# Mutations in a minibinder against a bacterial glyoxylase-like hydrolase

The binder covered an exposed β-strand and a neighboring patch of aromatic and acidic residues on its target, a bacterial glyoxylase-like metal-dependent hydrolase of the beta-lactamase superfamily II. All structures and binding effects described here were computed, and experiments would be needed to confirm them.

Target sequence: MQYLDDDIVNLRRPDGSEAQYYWGDGCNVLSEPEGKKEVEIVGLRGVVDRGFIDGRARLRSDALLRLSMVDVQQGDGLIIETPSGKVIFIDGGDNQLFARHANARFPKTSDDDPLIVDLILITHGDADHFDGLTELRKSETDTRPQKRIFVARSGFFTMAS

Starting binder, 71 residues: MRIVKVEIAGKTVLIAYDPDNHGNIKIKGDAEATIGIDSEGRLVVLLQADDAVYALRLNPETKEFDIKKLR

Modelled complex:
């Protein structure tokens, strides 16, 4: 597994459409035709795109840290993706905004292929810090595409005094 | 610590950082950040909010972030 080491890279698909990918995005090189690299762009849940990038595009072997800071209307929500591929949620706010962001970041989860959340940390006992996490779980019986199933391996709580 | 205020896609992101300790960094805002060290040893924060993407790269001489709008 390699990662993009240029700030921005244009990817051209075989149909001629283009997409942009950024520093730290996962990348597998499939072939190196003249002046180009044929690549798969790889997210945490598998291949997300395929096409050709400039053959001079720089790659790195070290993964990067990614933070998603979700400004929910009340409370906070943070998603951490570690360089080792672990996923951590910190709080989740008081509504569906955190779950909506998580679904956008980690699409196509299902009962058979859930997102594994390695740690959920609740920093306060107040509802505005964790009620949004219940929106993640409600989708187990709900087929609407904005809600998906997440499975936590472990969780820690710090109760607000 | 120093603070930089970044306006991106109509949103405010605050970054508190220590030029002498790259691991001592705090970020607040409504954005996605990719953080690490580039091949030249500079601290980089790539910020994304909606359709906007900025690369912030810590300048070792000025001790401030140089900001490059990528999108």
């Amino acid at each position: 597994m390699q990662y993009l080491d240029d700030d921005i890279v244009n990817l051209r698909r075989p149909d001629g459409s283009e997409a942009q990918y950024y520093w730290g995005d996962g990348c597998n090189v499939l072939s190196e035709p003249e002046g180009k690299k044929e690549v798969e762009i790889v997210g945490l849940r598998g291949v997300v795109d395929r096409g050709f990038i400039d053959g001079r595009a720089r790659l790195r072997s070290d993964a990067l840290l990614r933070l998603s800071m979700v400004d929910v209307q009340q409370g906070d929500g943070l998603i951490i993706e570690t360089p080792s591929g672990k996923v951590i949620f910190i709080d989740g706010g008081d509504n569906q905004l955190f779950a909506r962001h998580a679904n956008a970041r980690f699409p196509k989860t299902s009962d058979d292929d859930p997102l594994i959340v390695d740690l959920i940390l609740i920093t306060h006992g107040d509802a505005d810090h964790f009620d949004g996490l219940t929106e993640l779980r409600k989708s187990e019986t709900d087929t609407r595409p904005q809600k998906r199933i997440f499975v936590a391996r472990s969780g820690f709580f710090t109760m607000a005094s | 610590m120093r603070i930089v205020k970044v306006e991106i896609a109509g949103k405010t992101v605050l970054i508190a950082y220590d030029p002498d300790n790259h691991g001592n960094i705090k970020i607040k805002g409504d954005a996605e950040a990719t953080i690490g060290i580039d091949s030249e040893g500079r601290l980089v924060v790539l910020l994304q909010a909606d359709d906007a993407v900025y690369a912030l790269r810590l300048n070792p001489e000025t001790k401030e972030f140089d900001i490059k709008k990528l999108r």

In the starting model, strand 4 of the binder paired with the target strand, with backbone hydrogen bonds joining binder A31, A33 and I35 to target M69, L67 and L65, respectively. Binder strands 5 to 7 lay against target D7, I8, Y22 and W23. Each mutant was made from, and compared with, the best design up to that point, called the parent. All mutations were in the binder.

## The binder's sheet

The Q48R mutation replaced a glutamine on strand 5 that only grazed target Y22. With this change, the binder was predicted to engage the target more strongly, and the mutant became the parent. R48 packed against Y22 and formed a salt bridge with target D25, although it also approached the like charge of target R66. Its longer reach probably gained more than that repulsion cost.

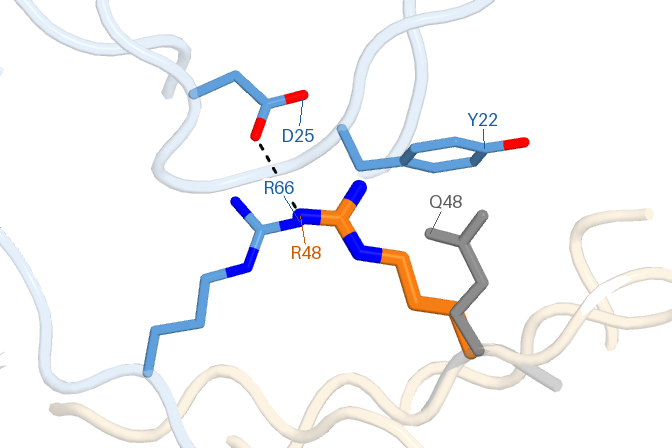
Q48R beside target Y22, D25 and R66, with the old side chain in gray, the new one in orange and target residues in blue. Only one of the repeated predictions is pictured each time, with dashes for its possible hydrogen bonds; some don't hold up in repeat predictions, and the text doesn't count them.

E32F and L70R were introduced together. Binder E32, on strand 4, had packed against and hydrogen-bonded to target S68, while L70, on strand 7, had rested on target D7 and I8. Versus the parent, the double mutant was predicted to bind far better, and both mutations were kept. F32 spread across target R66, L67, S68 and R105, and R70 formed a salt bridge with D7. Binder L46 moved from target Y22 toward D7, V53 met target I8, and R48 left both D25 and R66. An aromatic ring suits the long stems of arginines, and a positive charge suits an aspartate, so either mutation could have contributed.

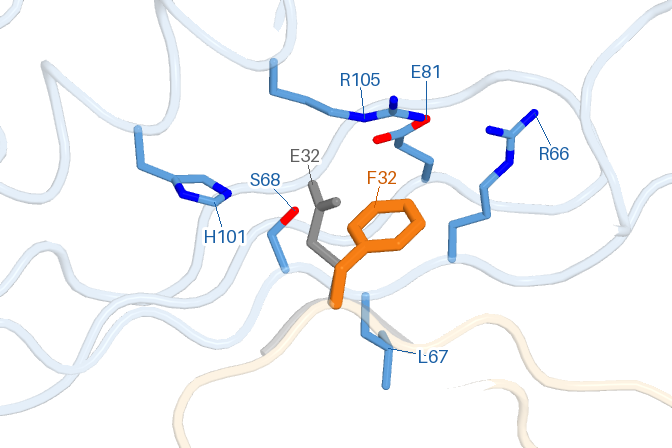
E32F among target R66, L67, S68, E81, H101 and R105.

A52S changed an alanine on strand 6 that had no stable contact with the target. For this mutant, the computed affinity improved, and it became the parent. The serine made no stable contact either, leaving the gain unexplained.

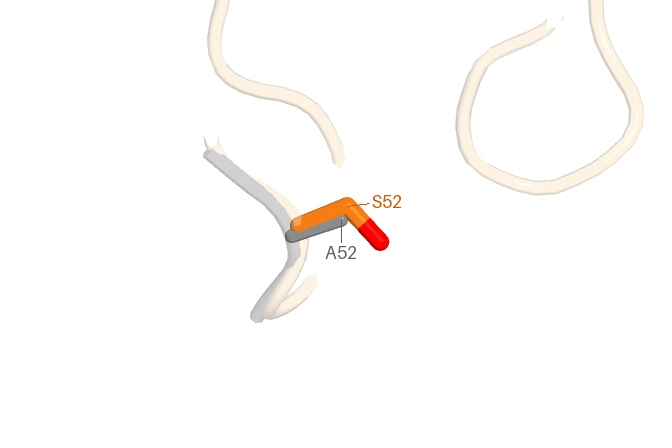
A52S, with no target residue close enough to be drawn.

## The W23 patch and a binder loop

V44K replaced a valine on strand 5 that packed against target W23. Engagement was predicted to be severely impaired, and the parent was retained. K44 still lay on W23 and added a salt bridge with target D7, but the binder shifted. Binder G29 and D30 formed hydrogen bonds to target D71, and D30 also to H101, while D30 lost its packing on D71 and F32 lost target R105. The rearrangement may have outweighed the new charge pair.

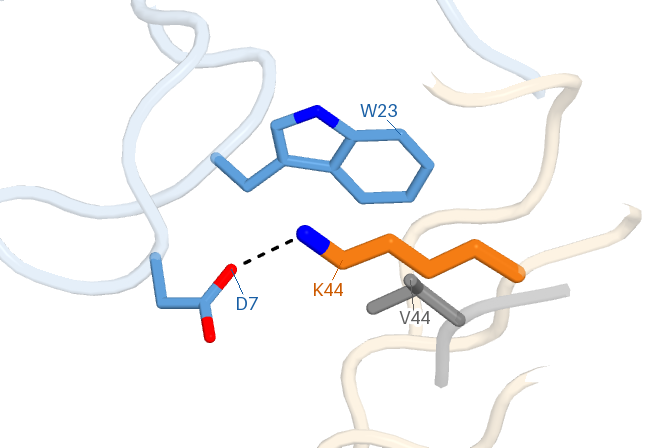
V44K beside target D7 and W23.

Another mutant combined N21D and N24S, at loop positions with no steady target contact, with V44K at the valine resting on target W23. It was predicted to bind far worse than the parent and was discarded. D21 and S24 remained off the interface, and K44 again touched W23 and paired with target D7. The binder shifted, and F32 exchanged target R66, L67 and R105 for target L44 and H101. That displacement was a plausible cause, but could not be assigned to one mutation.

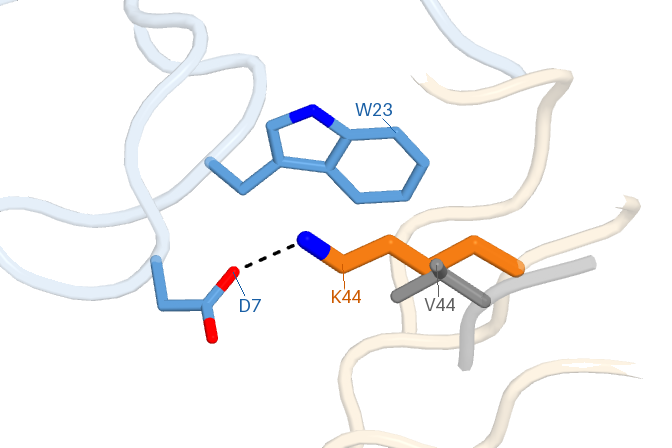
V44K, in the mutant with N21D and N24S, beside target D7 and W23.

N24S was then made alone, at the loop asparagine that lacked a stable target contact. The computed affinity declined sharply, and the mutation was dropped. S24 also stayed clear of the target, so the contacts offered no explanation. An effect on the loop's conformation was possible.

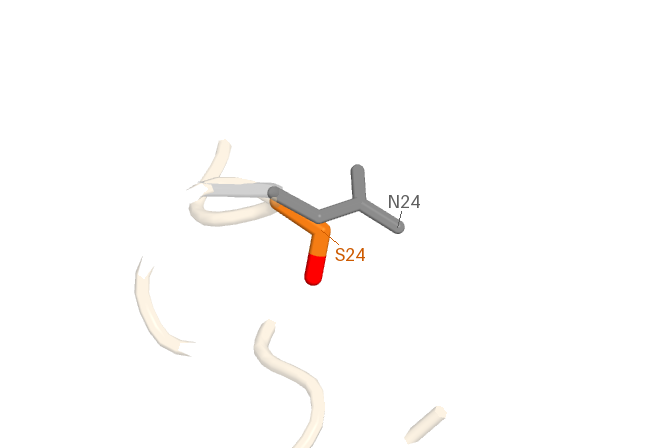
N24S, with no target residue close enough to be drawn.

L46D replaced a leucine on strand 5 that packed against target D7 and W23. With aspartate there, predicted engagement was greatly weakened, and the parent stood. The mutant could not be placed reliably on the target, so its contacts were uncertain. Removing a nonpolar partner of W23 while bringing a negative charge toward D7 was the likely problem.

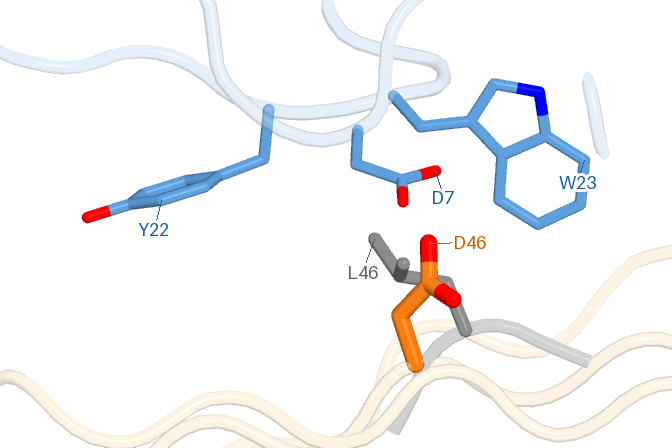
L46D with target D7, Y22 and W23.

## The strand pairing and its surroundings

K28L altered a lysine on strand 3 that lightly brushed target M69 and D76. Relative to the parent, the mutant was predicted to bind worse and was not kept. L28 only skimmed M69 and no longer reached D76. A weak attraction to that aspartate may have been lost, although such marginal contacts were thin evidence.

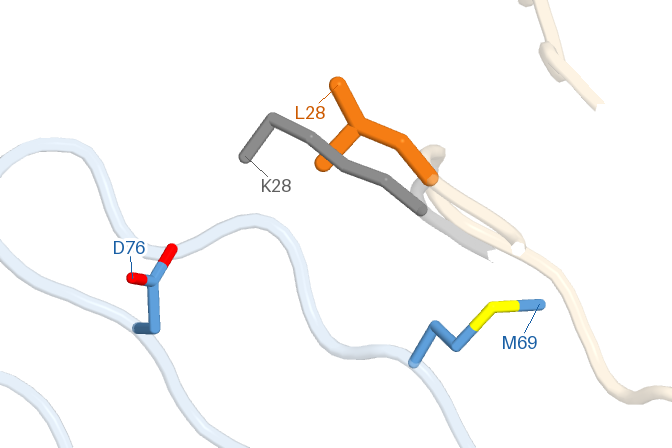
K28L near target M69 and D76.

I37F changed a strand 4 isoleucine whose backbone hydrogen-bonded to target R60. The modelled affinity fell, and isoleucine was retained. F37 preserved the hydrogen bond, and its ring found no new partner. The contacts did not account for the decline.

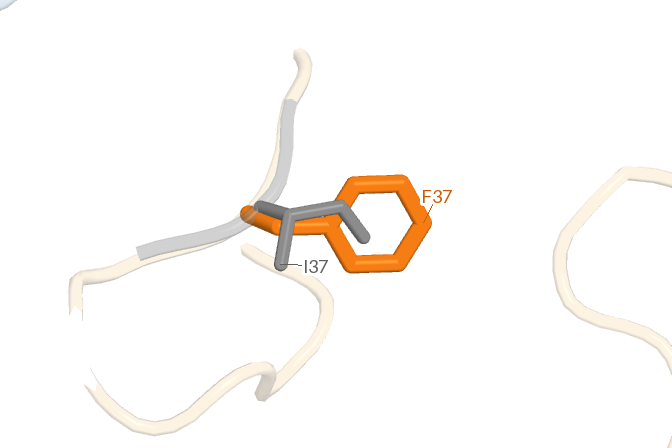
I37F, with no target residue close enough to be drawn.

F32A removed the ring that lay across target R66, L67, S68 and R105. Engagement was expected to suffer greatly, and the mutant was set aside. A32 made only glancing contact with R66, L67 and S68, and binder R48 again came near the positive charge of R66. A methyl group was apparently too small to cover this surface.

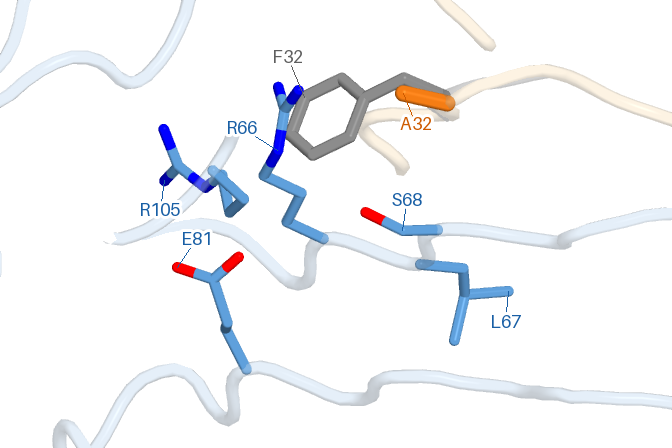
F32A with target R66, L67, S68, E81 and R105.

G23D, V44K and K69E were combined. Binder G23, in a loop, and K69, on strand 7, had no lasting target contacts, whereas V44 rested on target W23. Against the parent, this mutant was predicted to bind far worse, and it was not carried forward. Neither new acidic residue engaged the target, and K44 made its contacts with target D7 and W23. The binder shifted once more, with F32 leaving target R105 and meeting target L44. The loss resembled that with V44K alone, so the roles of the other two mutations were unresolved.

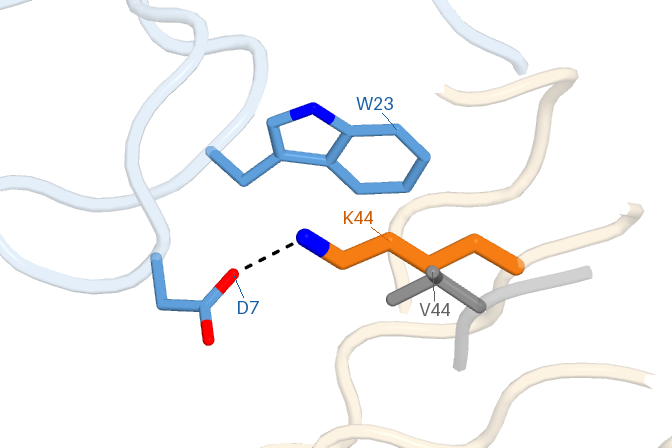
V44K, in the mutant with G23D and K69E, beside target D7 and W23.

F32W enlarged the aromatic side chain that covered target R66, L67, S68 and R105. For this mutant, the predicted affinity dropped steeply, and phenylalanine stayed. W32 packed against S68 and R105 but no longer against R66 or L67. The larger indole probably fitted the site less closely, suggesting that shape mattered as well as aromatic character.

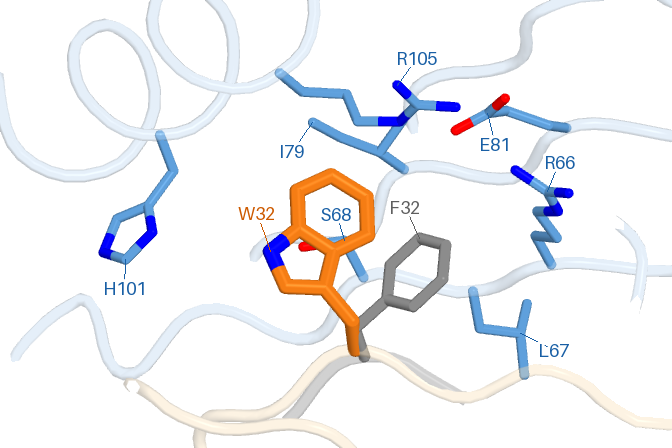
F32W with target R66, L67, S68, I79, E81, H101 and R105.

## The contacts around target D7 and M69

N21D, H22L and V44K were introduced together. Binder N21 and H22 were loop residues without steady target contacts, and V44 packed against target W23. With these mutations, engagement was predicted to be enhanced, and the mutant became the parent. D21 and L22 stayed off the interface. K44 lay on W23 and paired with target D7 as before, but this time the binder held its position. The loop changes may have let it gain the salt bridge without disturbing other contacts. H22L was the only mutation not tried earlier, but it was never isolated and could not be given the credit.

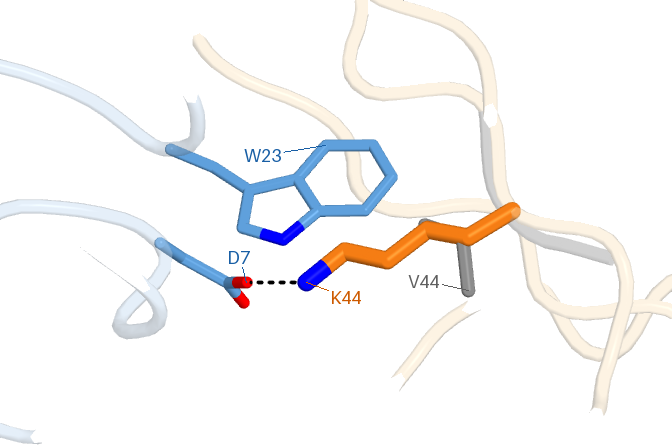
V44K, in the mutant with N21D and H22L, beside target D7 and W23.

G29M added a side chain to a loop glycine that sat loosely beside target M69, V70 and D71. Compared with the new parent, the mutant was predicted to bind far worse and was rejected. M29 only brushed M69 and D71, and the binder shifted. Binder D30 traded its packing on D71 for a hydrogen bond to that residue's backbone, and F32 lost target R105 while meeting target L44. The loop may have needed the small size or backbone freedom of glycine.

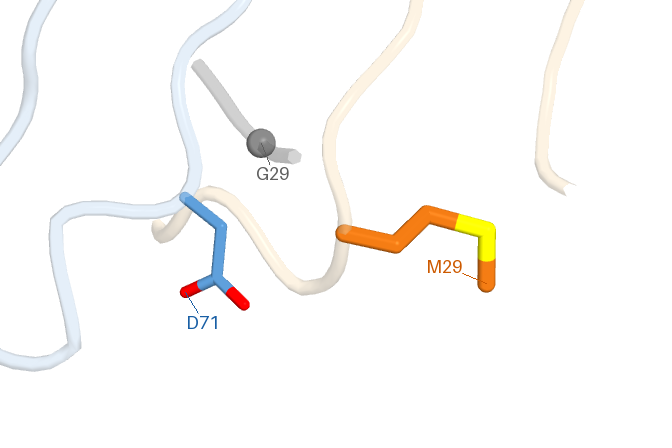
G29M near target D71, with the old binder laid onto the new pose.

L46M replaced the branched leucine lying on target D7 and W23 with a flexible, unbranched side chain. The computed affinity declined, and leucine was kept. M46 retained both contacts and reached target Y22, while binder S39 gained a hydrogen bond to target R58. However, binder V53 lost target I8, and F32 gave up target R105 for target L44. Methionine seemed to preserve the nonpolar contact that aspartate could not supply, but at a cost to packing elsewhere.

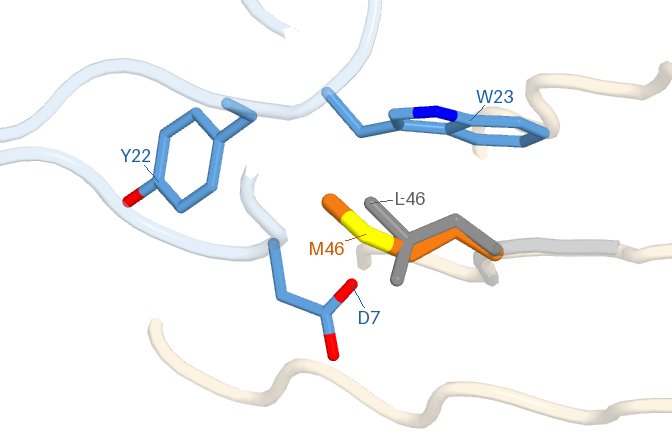
L46M with target D7, Y22 and W23.

F32L put an aliphatic side chain in place of the ring on target R66, L67, S68 and R105. Predicted engagement was much weaker, and the parent was unchanged. L32 packed only against S68, and binder I35 lost its packing on target L67. Taken with the alanine and tryptophan mutants, this suggested that the site favored a flat ring of phenylalanine's size.

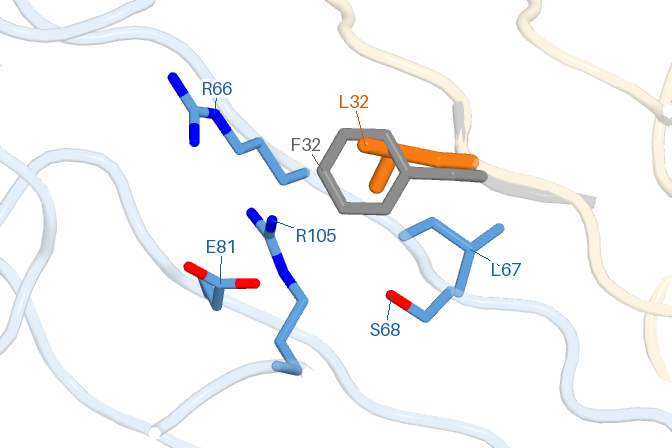
F32L with target R66, L67, S68, E81 and R105.

A31I enlarged a strand 4 alanine whose backbone hydrogen-bonded to that of target M69. Versus the parent, the mutant was expected to bind far worse, and it was discarded. I31 kept the bond and packed against M69, but binder I27 lost its own contact with that methionine. Binder D30 turned toward target H101, and F32 lost target L67. The added bulk probably displaced packing that was already in place.

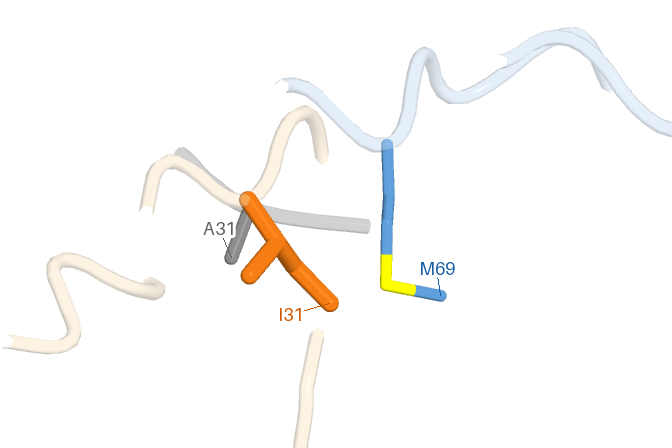
A31I beside target M69.

K44I replaced the lysine that lay on target W23 and formed a salt bridge with D7. The predicted affinity fell sharply, and lysine was retained. I44 still packed against W23, and binder T34 gained a hydrogen bond to target R66, but the salt bridge was gone. That charge pair appeared valuable in this parent, although it had not been enough in the mutants where the binder shifted.

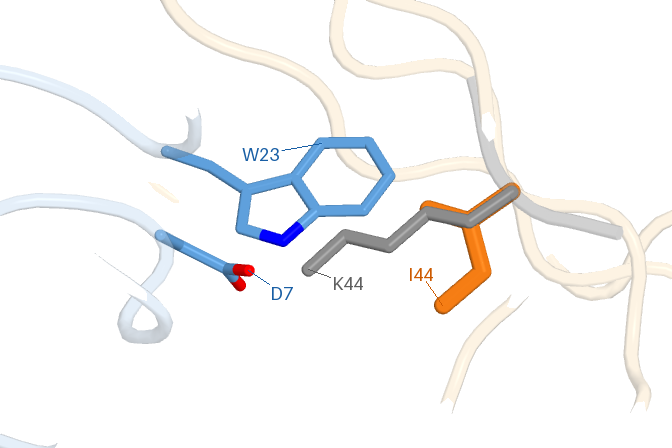
K44I beside target D7 and W23.

## The interface as a whole

The best design carried N21D, H22L, E32F, V44K, Q48R, A52S and L70R. It was predicted to bind far better than the starting binder, and its interface was modelled with confidence.

Final binder: MRIVKVEIAGKTVLIAYDPDDLGNIKIKGDAFATIGIDSEGRLKVLLRADDSVYALRLNPETKEFDIKKRR

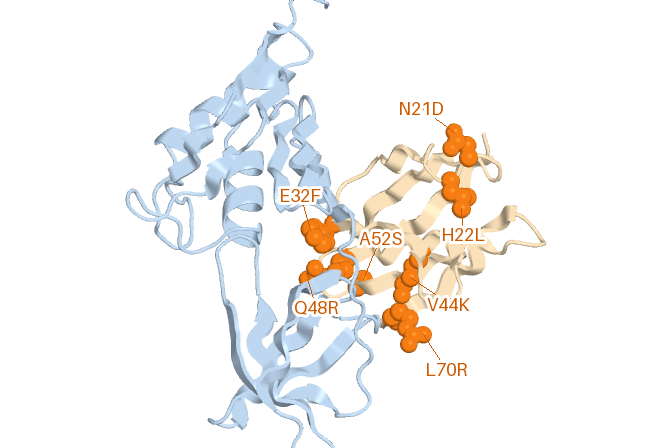
The whole final complex, with the target in pale blue, the binder in pale orange and the side chains that differ from the start as orange spheres.

The predictions favored a binder that paired its backbone with target L65, L67 and M69 and placed phenylalanine at position 32, across target R66, L67, S68 and R105. Alanine, leucine and tryptophan were all much poorer there. Nearby, glycine at 29 and alanine at 31 were preferred to the bulkier residues tried, with binder I27 packing on target M69.

On the adjoining patch, the models favored leucine at 46 against target W23, arginine at 48 against target Y22, and positive charge around target D7, supplied by binder K44, R57 and R70. Lysine at 44 was favorable only in the design that also carried D21 and L22. Binder N24, K28, I37 and S52 were preferred to their alternatives for reasons the contacts left unclear. The predictions argued against aspartate at 46 and against changes that shifted the binder or drew F32 off its site, even when they added contacts elsewhere.